Researcher: The target is HEPN domain protein from Stratiformator vulcanicus; the sequence shown may be one domain of it. The binder is a nanobody, and each chain is numbered sequentially as shown.

Target: MAENSRNVRLYRGLAVRRREDADVLVAAERYSGAIYLGGYVAECVLKALILRHTAAGQETQALNEVKSIGHNLERLKTRAIETGSVHFPAEVIRALNSLNYWSSELRYDLKTPGRKDVSAFFRALKVIGEWSERVSW

Starting nanobody: QVQLVESGGGLVQAGGSLRLSCAASGSISSIKFVGWYRQAPGKERELVAAIFLGSGKIYYADSVKGRFTISRDNAKNTVYLQMNSLKPEDTAVYYCAAFVEGDFELYWGQGTQVTVSS

The two are predicted to dock like this:
Amino acid sequence: MAENSRNVRLYRGLAVRRREDADVLVAAERYSGAIYLGGYVAECVLKALILRHTAAGQETQALNEVKSIGHNLERLKTRAIETGSVHFPAEVIRALNSLNYWSSELRYDLKTPGRKDVSAFFRALKVIGEWSERVSW
Amino acid sequence: QVQLVESGGGLVQAGGSLRLSCAASGSISSIKFVGWYRQAPGKERELVAAIFLGSGKIYYADSVKGRFTISRDNAKNTVYLQMNSLKPEDTAVYYCAAFVEGDFELYWGQGTQVTVSS
């Protein structure tokens, strides 16, 4: 099994797992944690797209690159668009841009987000998630 | 625009069983999950169990794992909570709630009292 195929499946599976975890936190009314884990859904989708559309012979470089970008959603979005292989509808771009405040530093944040902020966040995740189901994998 | 009606609460001795029902009506196709919550006097409401209608994933609070079972009957638009091996600390008002992701709203039932006597 090709190394990139395994990594694509890993990030897709992590996106599913992180969304399920975030959903449980929403059910428990623990919204800051839900947002923190929810951002990894978008991160994992973007990393999977970059790896899925990597040219033959560049798989190791692409994996190292996505690891180096880490949790920076804006850089991951830019890199995924640069593959040229996936159409990003305007609605998806707006959803991704609305998540740019998200970072791994949120794991240290004790502030409870406002209800409108939580709603907007998960509305954006829904847009991204539904779009990613339509993308060729 | 989701309405929920709970039933099945009551008084039961420790070690006994009850089955709670949560019948949903209205715009039910938009529900992402149904959760059972409980609130004892003077305590915060806590999630007890949830079922996610798309994925089928089920969550239980640690305090009820192995004793409570959540399930659904799609034909009746009803979610059940089977509560076995009940303990006095399970005494609470039990609420079902449905989450509609687009609204980011929990729609609550009226609650049903469960009292477990020692």

Modeller: Everything said here about structure or binding comes from computed models of the two proteins together, not from measurements.

Researcher: Take the first design, F33→Y with E101→D. In the nanobody's CDR1, F33 packs against the target's V26 and A27; in CDR3, E101 forms a salt bridge with the target's R19. Does this pair give better affinity than the starting nanobody has?

Modeller: No, the predicted affinity is much poorer, so the start remains the working design. The model finds no reliable placement for either new side chain. Y33 brings a polar hydroxyl to a greasy contact, and D101 is a shorter acid with less reach towards R19. Either could be to blame, since the two mutations come together.

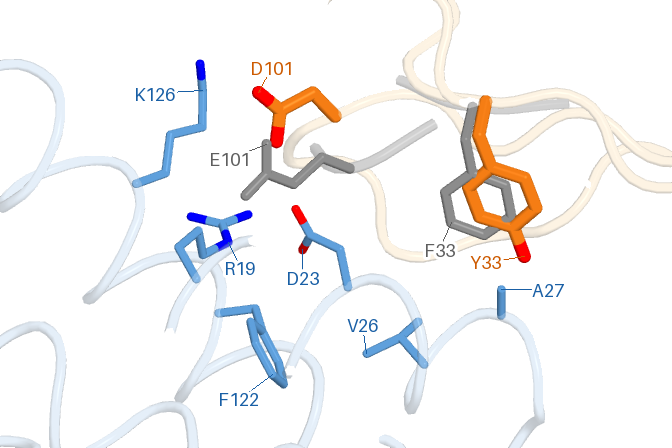
F33→Y and E101→D, with the old side chains in gray, the new ones in orange and target residues including R19, V26 and A27 in blue. Throughout, dashed lines are the polar contacts of just the one model drawn; the text follows the consensus of the predictions, so the two can differ.

Researcher: Next, K32→R with D103→N. K32, in CDR1, forms a salt bridge with the target's D23 but also sits near the like-charged R19. D103, in CDR3, has no steady contact. Should I prioritize this design when choosing which to make?

Modeller: No, deprioritize it; predicted binding falls a long way, and the working design is unchanged. R32 keeps both the bridge to D23 and the awkward closeness to R19. N103 only grazes the target's S119, while the nanobody's L106 loses its packing on the target's E29. That lost contact may contribute, but it hardly explains so large a drop.

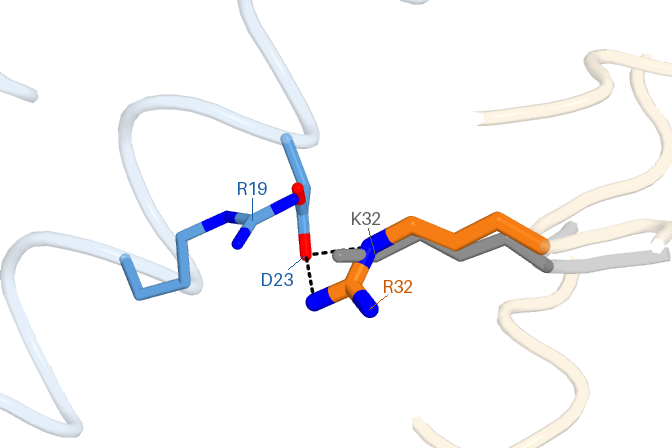
K32→R beside the target's R19 and D23.

Researcher: What about two neighbours in CDR3, F104→V and E105→Y? F104 packs against the target's V26, Y31, V118, S119 and F122, and E105 forms a salt bridge with R115. Is binding gained or reduced?

Modeller: Reduced, by the prediction, though less drastically than in the previous designs. The start stays in place. V104 makes only slight contact with R115 and S119, and Y105 packs on R115 without a salt bridge. Y37 and F99 of the nanobody pick up packing on the target's E29 and F122, while L106 loses E29. The likely reason is size: valine is too small to replace phenylalanine's broad contact. Losing the acid at 105 may matter too.

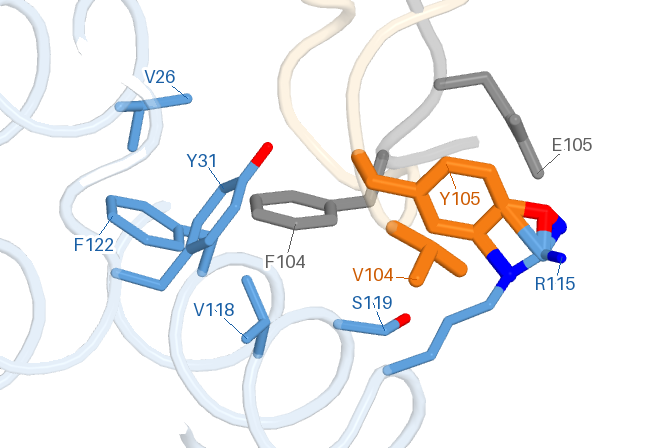
F104→V and E105→Y, with the target's V26, Y31, R115, V118, S119 and F122.

Researcher: Back to CDR1, with K32→Y, plus G54→K in CDR2. K32 has its salt bridge with D23 and its like-charged neighbour R19; G54 has no steady contact. Does this pair hurt binding?

Modeller: No, it is predicted to help, and plainly so. Both mutations are carried forward, and this becomes the working design. Y32 hydrogen-bonds to the target's R19 and D23 and packs on D23. K54 lies near the target's K126, a like charge that offers no obvious benefit. Elsewhere, E101 gains a salt bridge with K126, while E105 loses the one with R115. A neutral, polar aromatic at 32 plausibly suits R19 and D23 better than a positive charge does, but the share owed to G54→K is unknown.

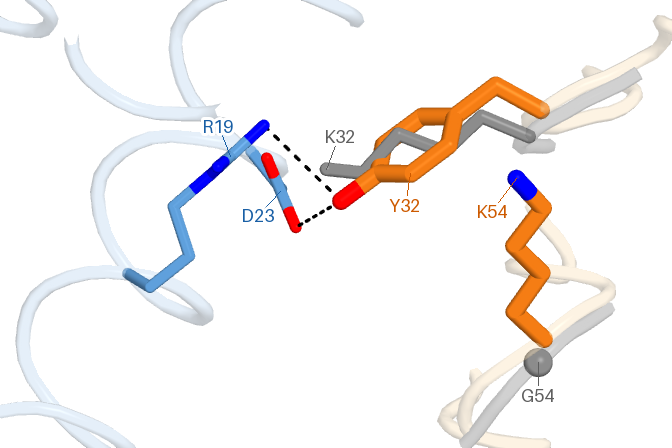
K32→Y and G54→K, shown around the target's R19 and D23.

Researcher: Then try Y32→K, which restores the original lysine, along with Y59→S in CDR2. Y32 now holds R19 and D23, and Y59 packs on the target's V24. Does this give better affinity than the working design has?

Modeller: No, much poorer affinity is predicted, and Y32 and Y59 stay. Neither new side chain is placed with any certainty. Lysine returns a positive charge to R19's neighbourhood, and serine is too small to replace tyrosine's packing on V24. The pair doesn't show which loss weighs more.

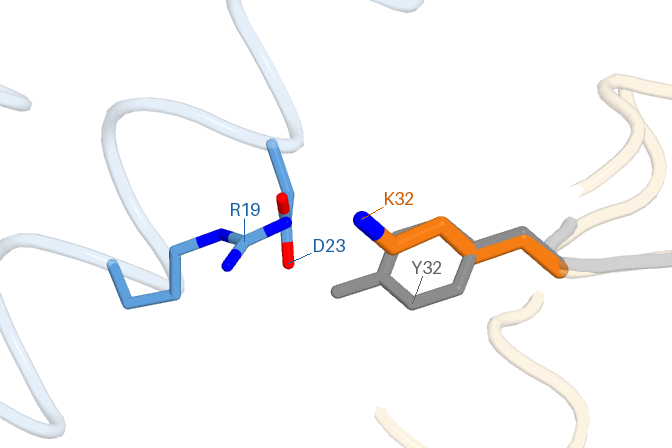
Y32→K laid onto the earlier design's pose, near the target's R19 and D23.

Researcher: Consider F33→Y again, this time with F99→L. F33 packs on V26 and A27, and F99, in CDR3, also packs on V26. Should this one be prioritized?

Modeller: No, deprioritize it; predicted binding falls sharply, and both phenylalanines remain. The model can't settle either replacement. Both mutations alter the greasy surface facing V26, one by adding a hydroxyl and the other by removing an aromatic ring, so the damage can't be assigned to one of them.

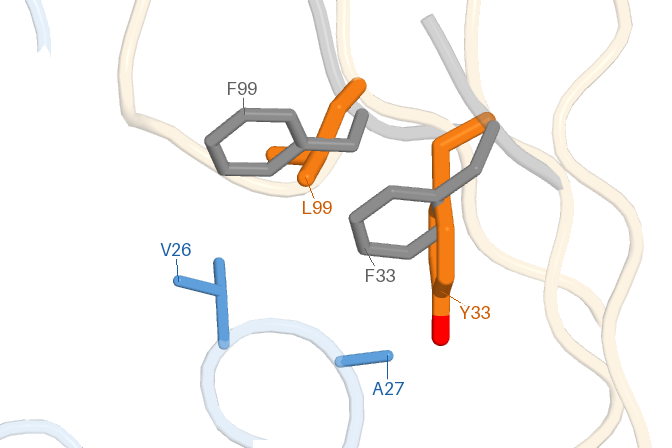
F33→Y and F99→L laid onto the earlier design's pose, with the target's V26 and A27.

Researcher: Suppose position 33 stays purely greasy but gets smaller: F33→V, with L106→V in CDR3. L106 packs on the target's E29. Is binding gained or reduced?

Modeller: Reduced, and heavily, according to the models. The working design keeps F33 and L106. Neither valine has a dependable position. Both are smaller than what they replace, so lost contact area is the simplest explanation.

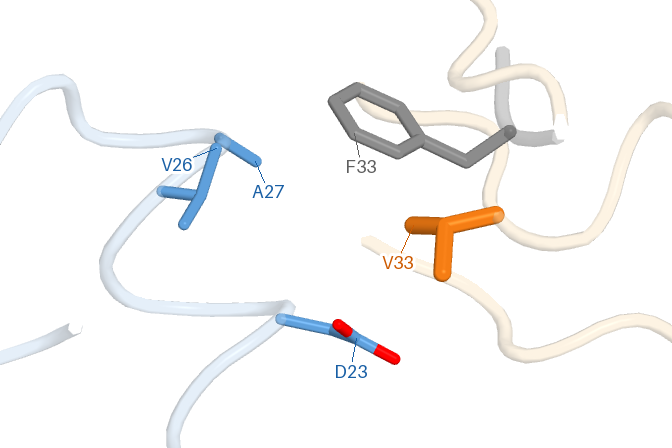
F33→V, with the target's D23, V26 and A27.

Researcher: Now two adjacent CDR1 mutations, Y32→H and F33→I. Y32 hydrogen-bonds to R19 and D23 and packs on D23; F33 packs on V26 and A27. Do they hurt binding?

Modeller: Yes, a severe loss is predicted, and neither is kept. The model gives no trustworthy contacts for H32 or I33. Histidine has a smaller ring without tyrosine's hydroxyl, and isoleucine is greasy but not aromatic. Either change could matter here.

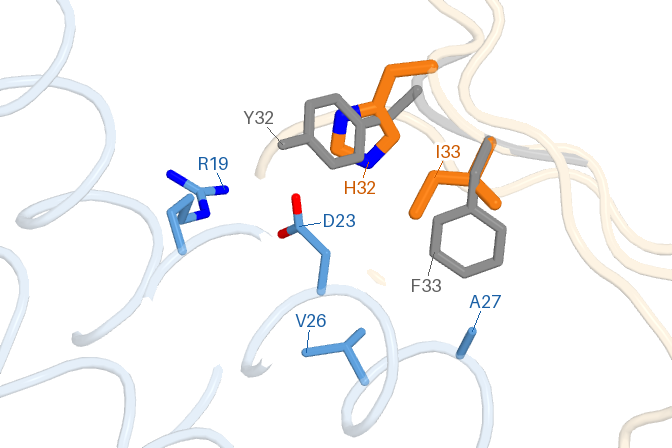
Y32→H and F33→I laid onto the earlier design's pose, with the target's R19, D23, V26 and A27.

Researcher: How about K57→N in CDR2 with E101→D? K57 packs on the target's E20, and E101 now bridges both R19 and K126 while packing on K126. Does this design have better predicted affinity?

Modeller: No, far poorer, so K57 and E101 stay. Neither replacement settles into a dependable pose. Both side chains are shorter than the originals, which probably costs them reach: N57 towards E20, and D101 towards the two positive residues.

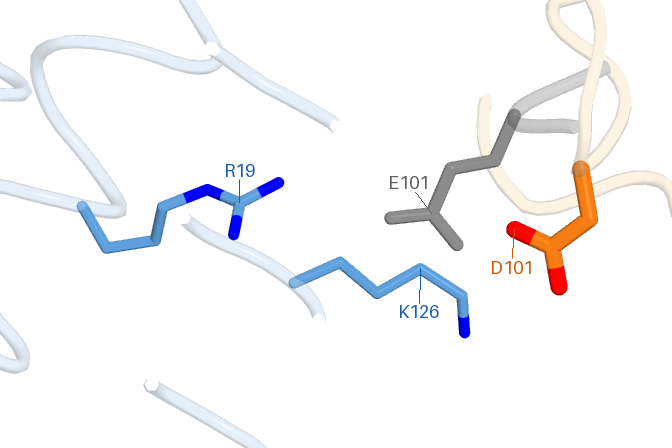
E101→D laid onto the earlier design's pose, beside the target's R19 and K126.

Researcher: Next comes Y32→F with L53→F. Y32 has its hydrogen bonds to R19 and D23 and its packing on D23. L53, in CDR2, has no steady contact. Is this worth prioritizing?

Modeller: No, deprioritize it; a large fall in binding is predicted, and Y32 and L53 are retained. F32 still packs on D23 but can't make the side-chain hydrogen bonds, and F53 gains no steady contact. E105 even recovers its salt bridge with R115. The missing hydroxyl at 32 is the likeliest reason, though L53→F can't be cleared.

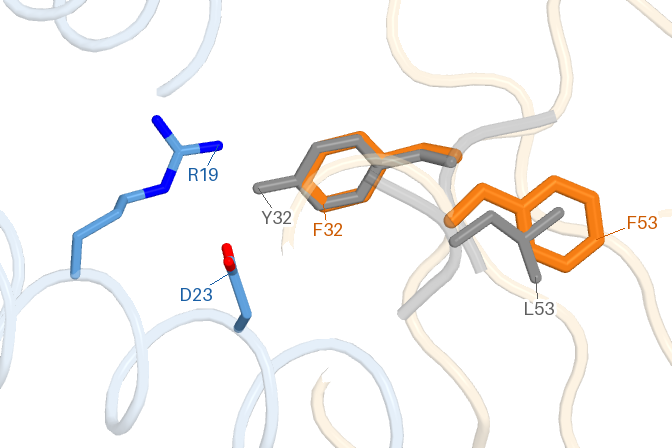
Y32→F and L53→F, shown with the target's R19 and D23.

Researcher: Now F52→K in CDR2 and F104→W in CDR3. F52 packs on the target's D23 and V24, while F104 packs on V26, Y31, V118, S119 and F122. Is binding gained or reduced?

Modeller: Reduced, by a wide predicted margin; both phenylalanines stay. Neither new side chain can be placed reliably. Lysine swaps a greasy ring for a flexible charged chain, and tryptophan may be too bulky for the space that F104 fills.

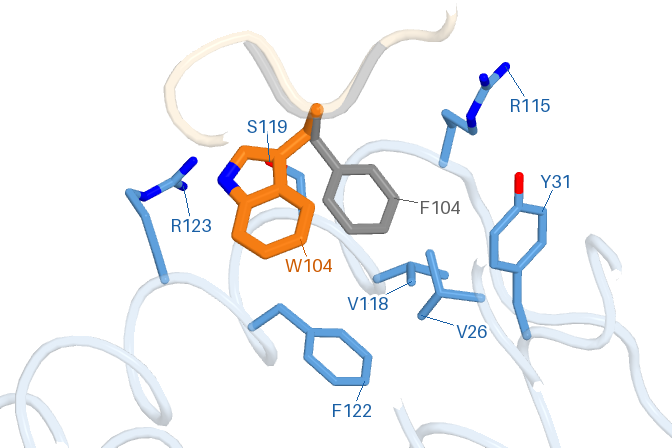
F104→W laid onto the earlier design's pose, among target residues including V26, Y31, V118 and F122.

Researcher: The same two positions could take small polar residues instead, F52→T and F104→S, giving up the same two sets of packing. Does that hurt binding?

Modeller: Yes, badly, the models suggest, and neither mutation is adopted. Threonine and serine have no clear placement. Both lack the size and greasy surface of phenylalanine, which probably leaves these contacts poorly filled.

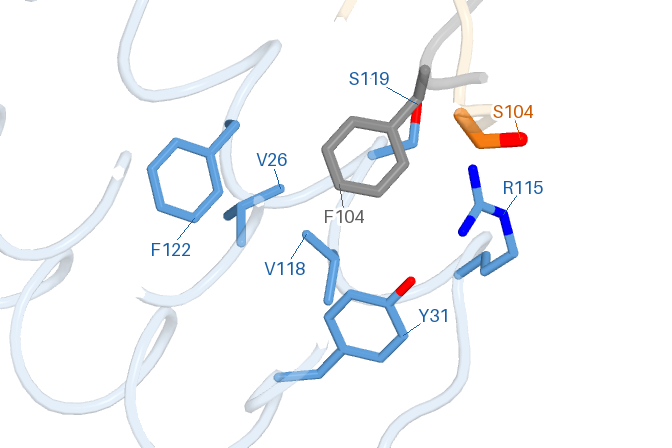
F104→S, with the target's V26, Y31, R115, V118, S119 and F122.

Researcher: A closer match, then: F104→Y, with L106→I. F104 has its broad packing on V26, Y31, V118, S119 and F122, and L106 packs on E29. Does this pair improve on the working design's affinity?

Modeller: No, the predicted affinity is much poorer, and the working design stands. The modelled positions of Y104 and I106 aren't reliable. Tyrosine keeps the ring but adds a polar hydroxyl among mostly greasy neighbours, a plausible problem. Isoleucine is about leucine's size but differently branched, and its share of the loss is unclear.

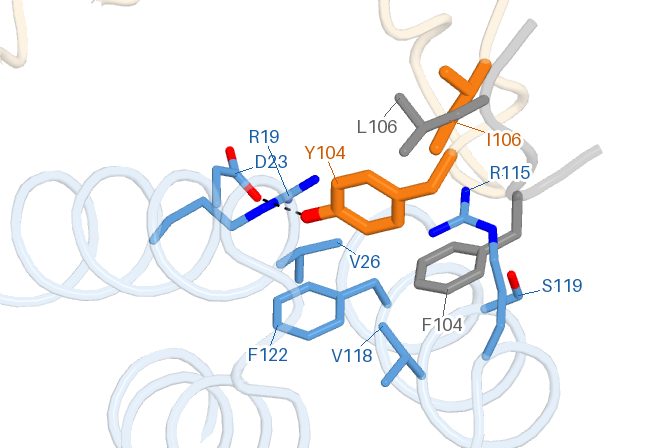
F104→Y and L106→I, with target residues including V26, R115, V118 and F122.

Researcher: In CDR2, take F52→N with Y59→V. F52 packs on D23 and V24, and Y59 packs on V24 too. Should I prioritize it?

Modeller: No, deprioritize it; binding is predicted to drop steeply. F52 and Y59 are kept. The model leaves both replacements unsettled. Two aromatic rings disappear from around V24 at once, so lost packing is a fair inference, but not one that separates the two.

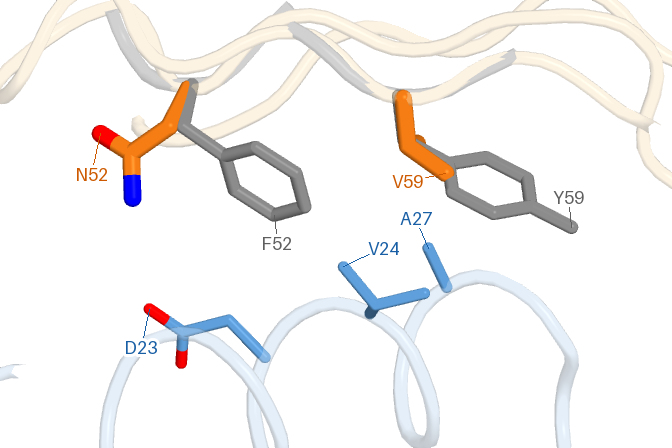
F52→N and Y59→V laid onto the earlier design's pose, around the target's D23, V24 and A27.

Researcher: And F99→G with E101→M? F99 packs on V26, while E101 has its salt bridges with R19 and K126 and its packing on K126. Is binding gained or reduced?

Modeller: Reduced, again with a large predicted loss, so both originals stay. No steady contacts can be read for G99 or M101. Glycine has no side chain to pack on V26, and methionine has no charge to pair with R19 or K126.

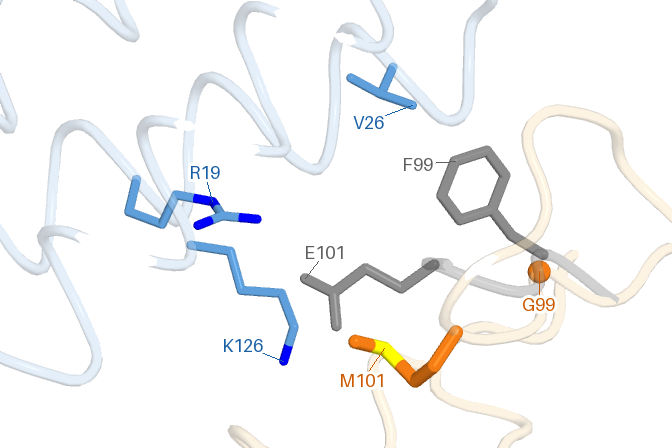
F99→G and E101→M laid onto the earlier design's pose, with the target's R19, V26 and K126.

Researcher: Finally, K57→L with L106→F. K57 packs on E20 and L106 on E29, both on the target. Does this hurt binding?

Modeller: No, it is predicted to help, clearly, and both mutations join the working design. L57 still packs on E20 and F106 still packs on E29, while E105 regains its salt bridge with R115. Phenylalanine's larger surface may strengthen the packing at 106, but the pair doesn't divide the gain.

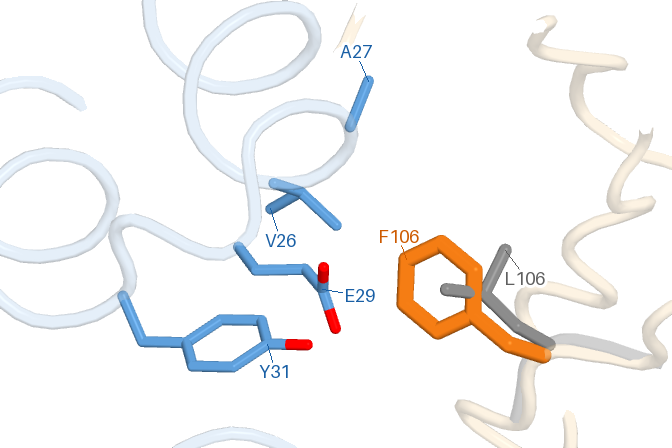
L106→F, with the target's V26, A27, E29 and Y31.

Researcher: So which design is best overall?

Modeller: The last one, carrying K32→Y, G54→K, K57→L and L106→F. It is predicted to bind far better than the start.

Final nanobody: QVQLVESGGGLVQAGGSLRLSCAASGSISSIYFVGWYRQAPGKERELVAAIFLKSGLIYYADSVKGRFTISRDNAKNTVYLQMNSLKPEDTAVYYCAAFVEGDFEFYWGQGTQVTVSS

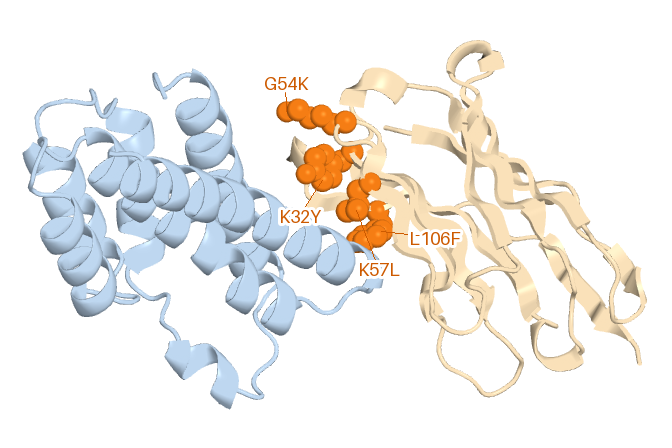
The whole final complex, with the target in pale blue, the nanobody in pale orange and the side chains that differ from the start as orange spheres.

Researcher: What does this target want from a binder?

Modeller: The predictions favor an aromatic, greasy core with charged and polar contacts around it. F104 is central, reaching V26, Y31, V118, S119 and F122; valine, serine, tyrosine and tryptophan all do worse there. F33 and F99 cover V26, and F52 and Y59 cover V24. No substitute tried at these positions helps, but each was tested alongside another mutation, so their separate worth is uncertain.

At 32, tyrosine looks best for R19 and D23. Designs with lysine, arginine, histidine or phenylalanine there all rank lower, again in pairs. At 101, keep glutamate for R19: shorter aspartate and uncharged methionine both appear in much weaker designs. An acid at 105 can pair with R115, though that bridge comes and goes without tracking the predicted outcome.

At 106, phenylalanine appears in the best design, while valine and isoleucine appear in poor ones. At 57, leucine is favored over lysine, and asparagine looks risky. The value of K54 remains open. Y37, R45 and L47 also touch the target, around A27 to E29, but were never varied. Above all, the predictions advise against shrinking the aromatic core or making it more polar.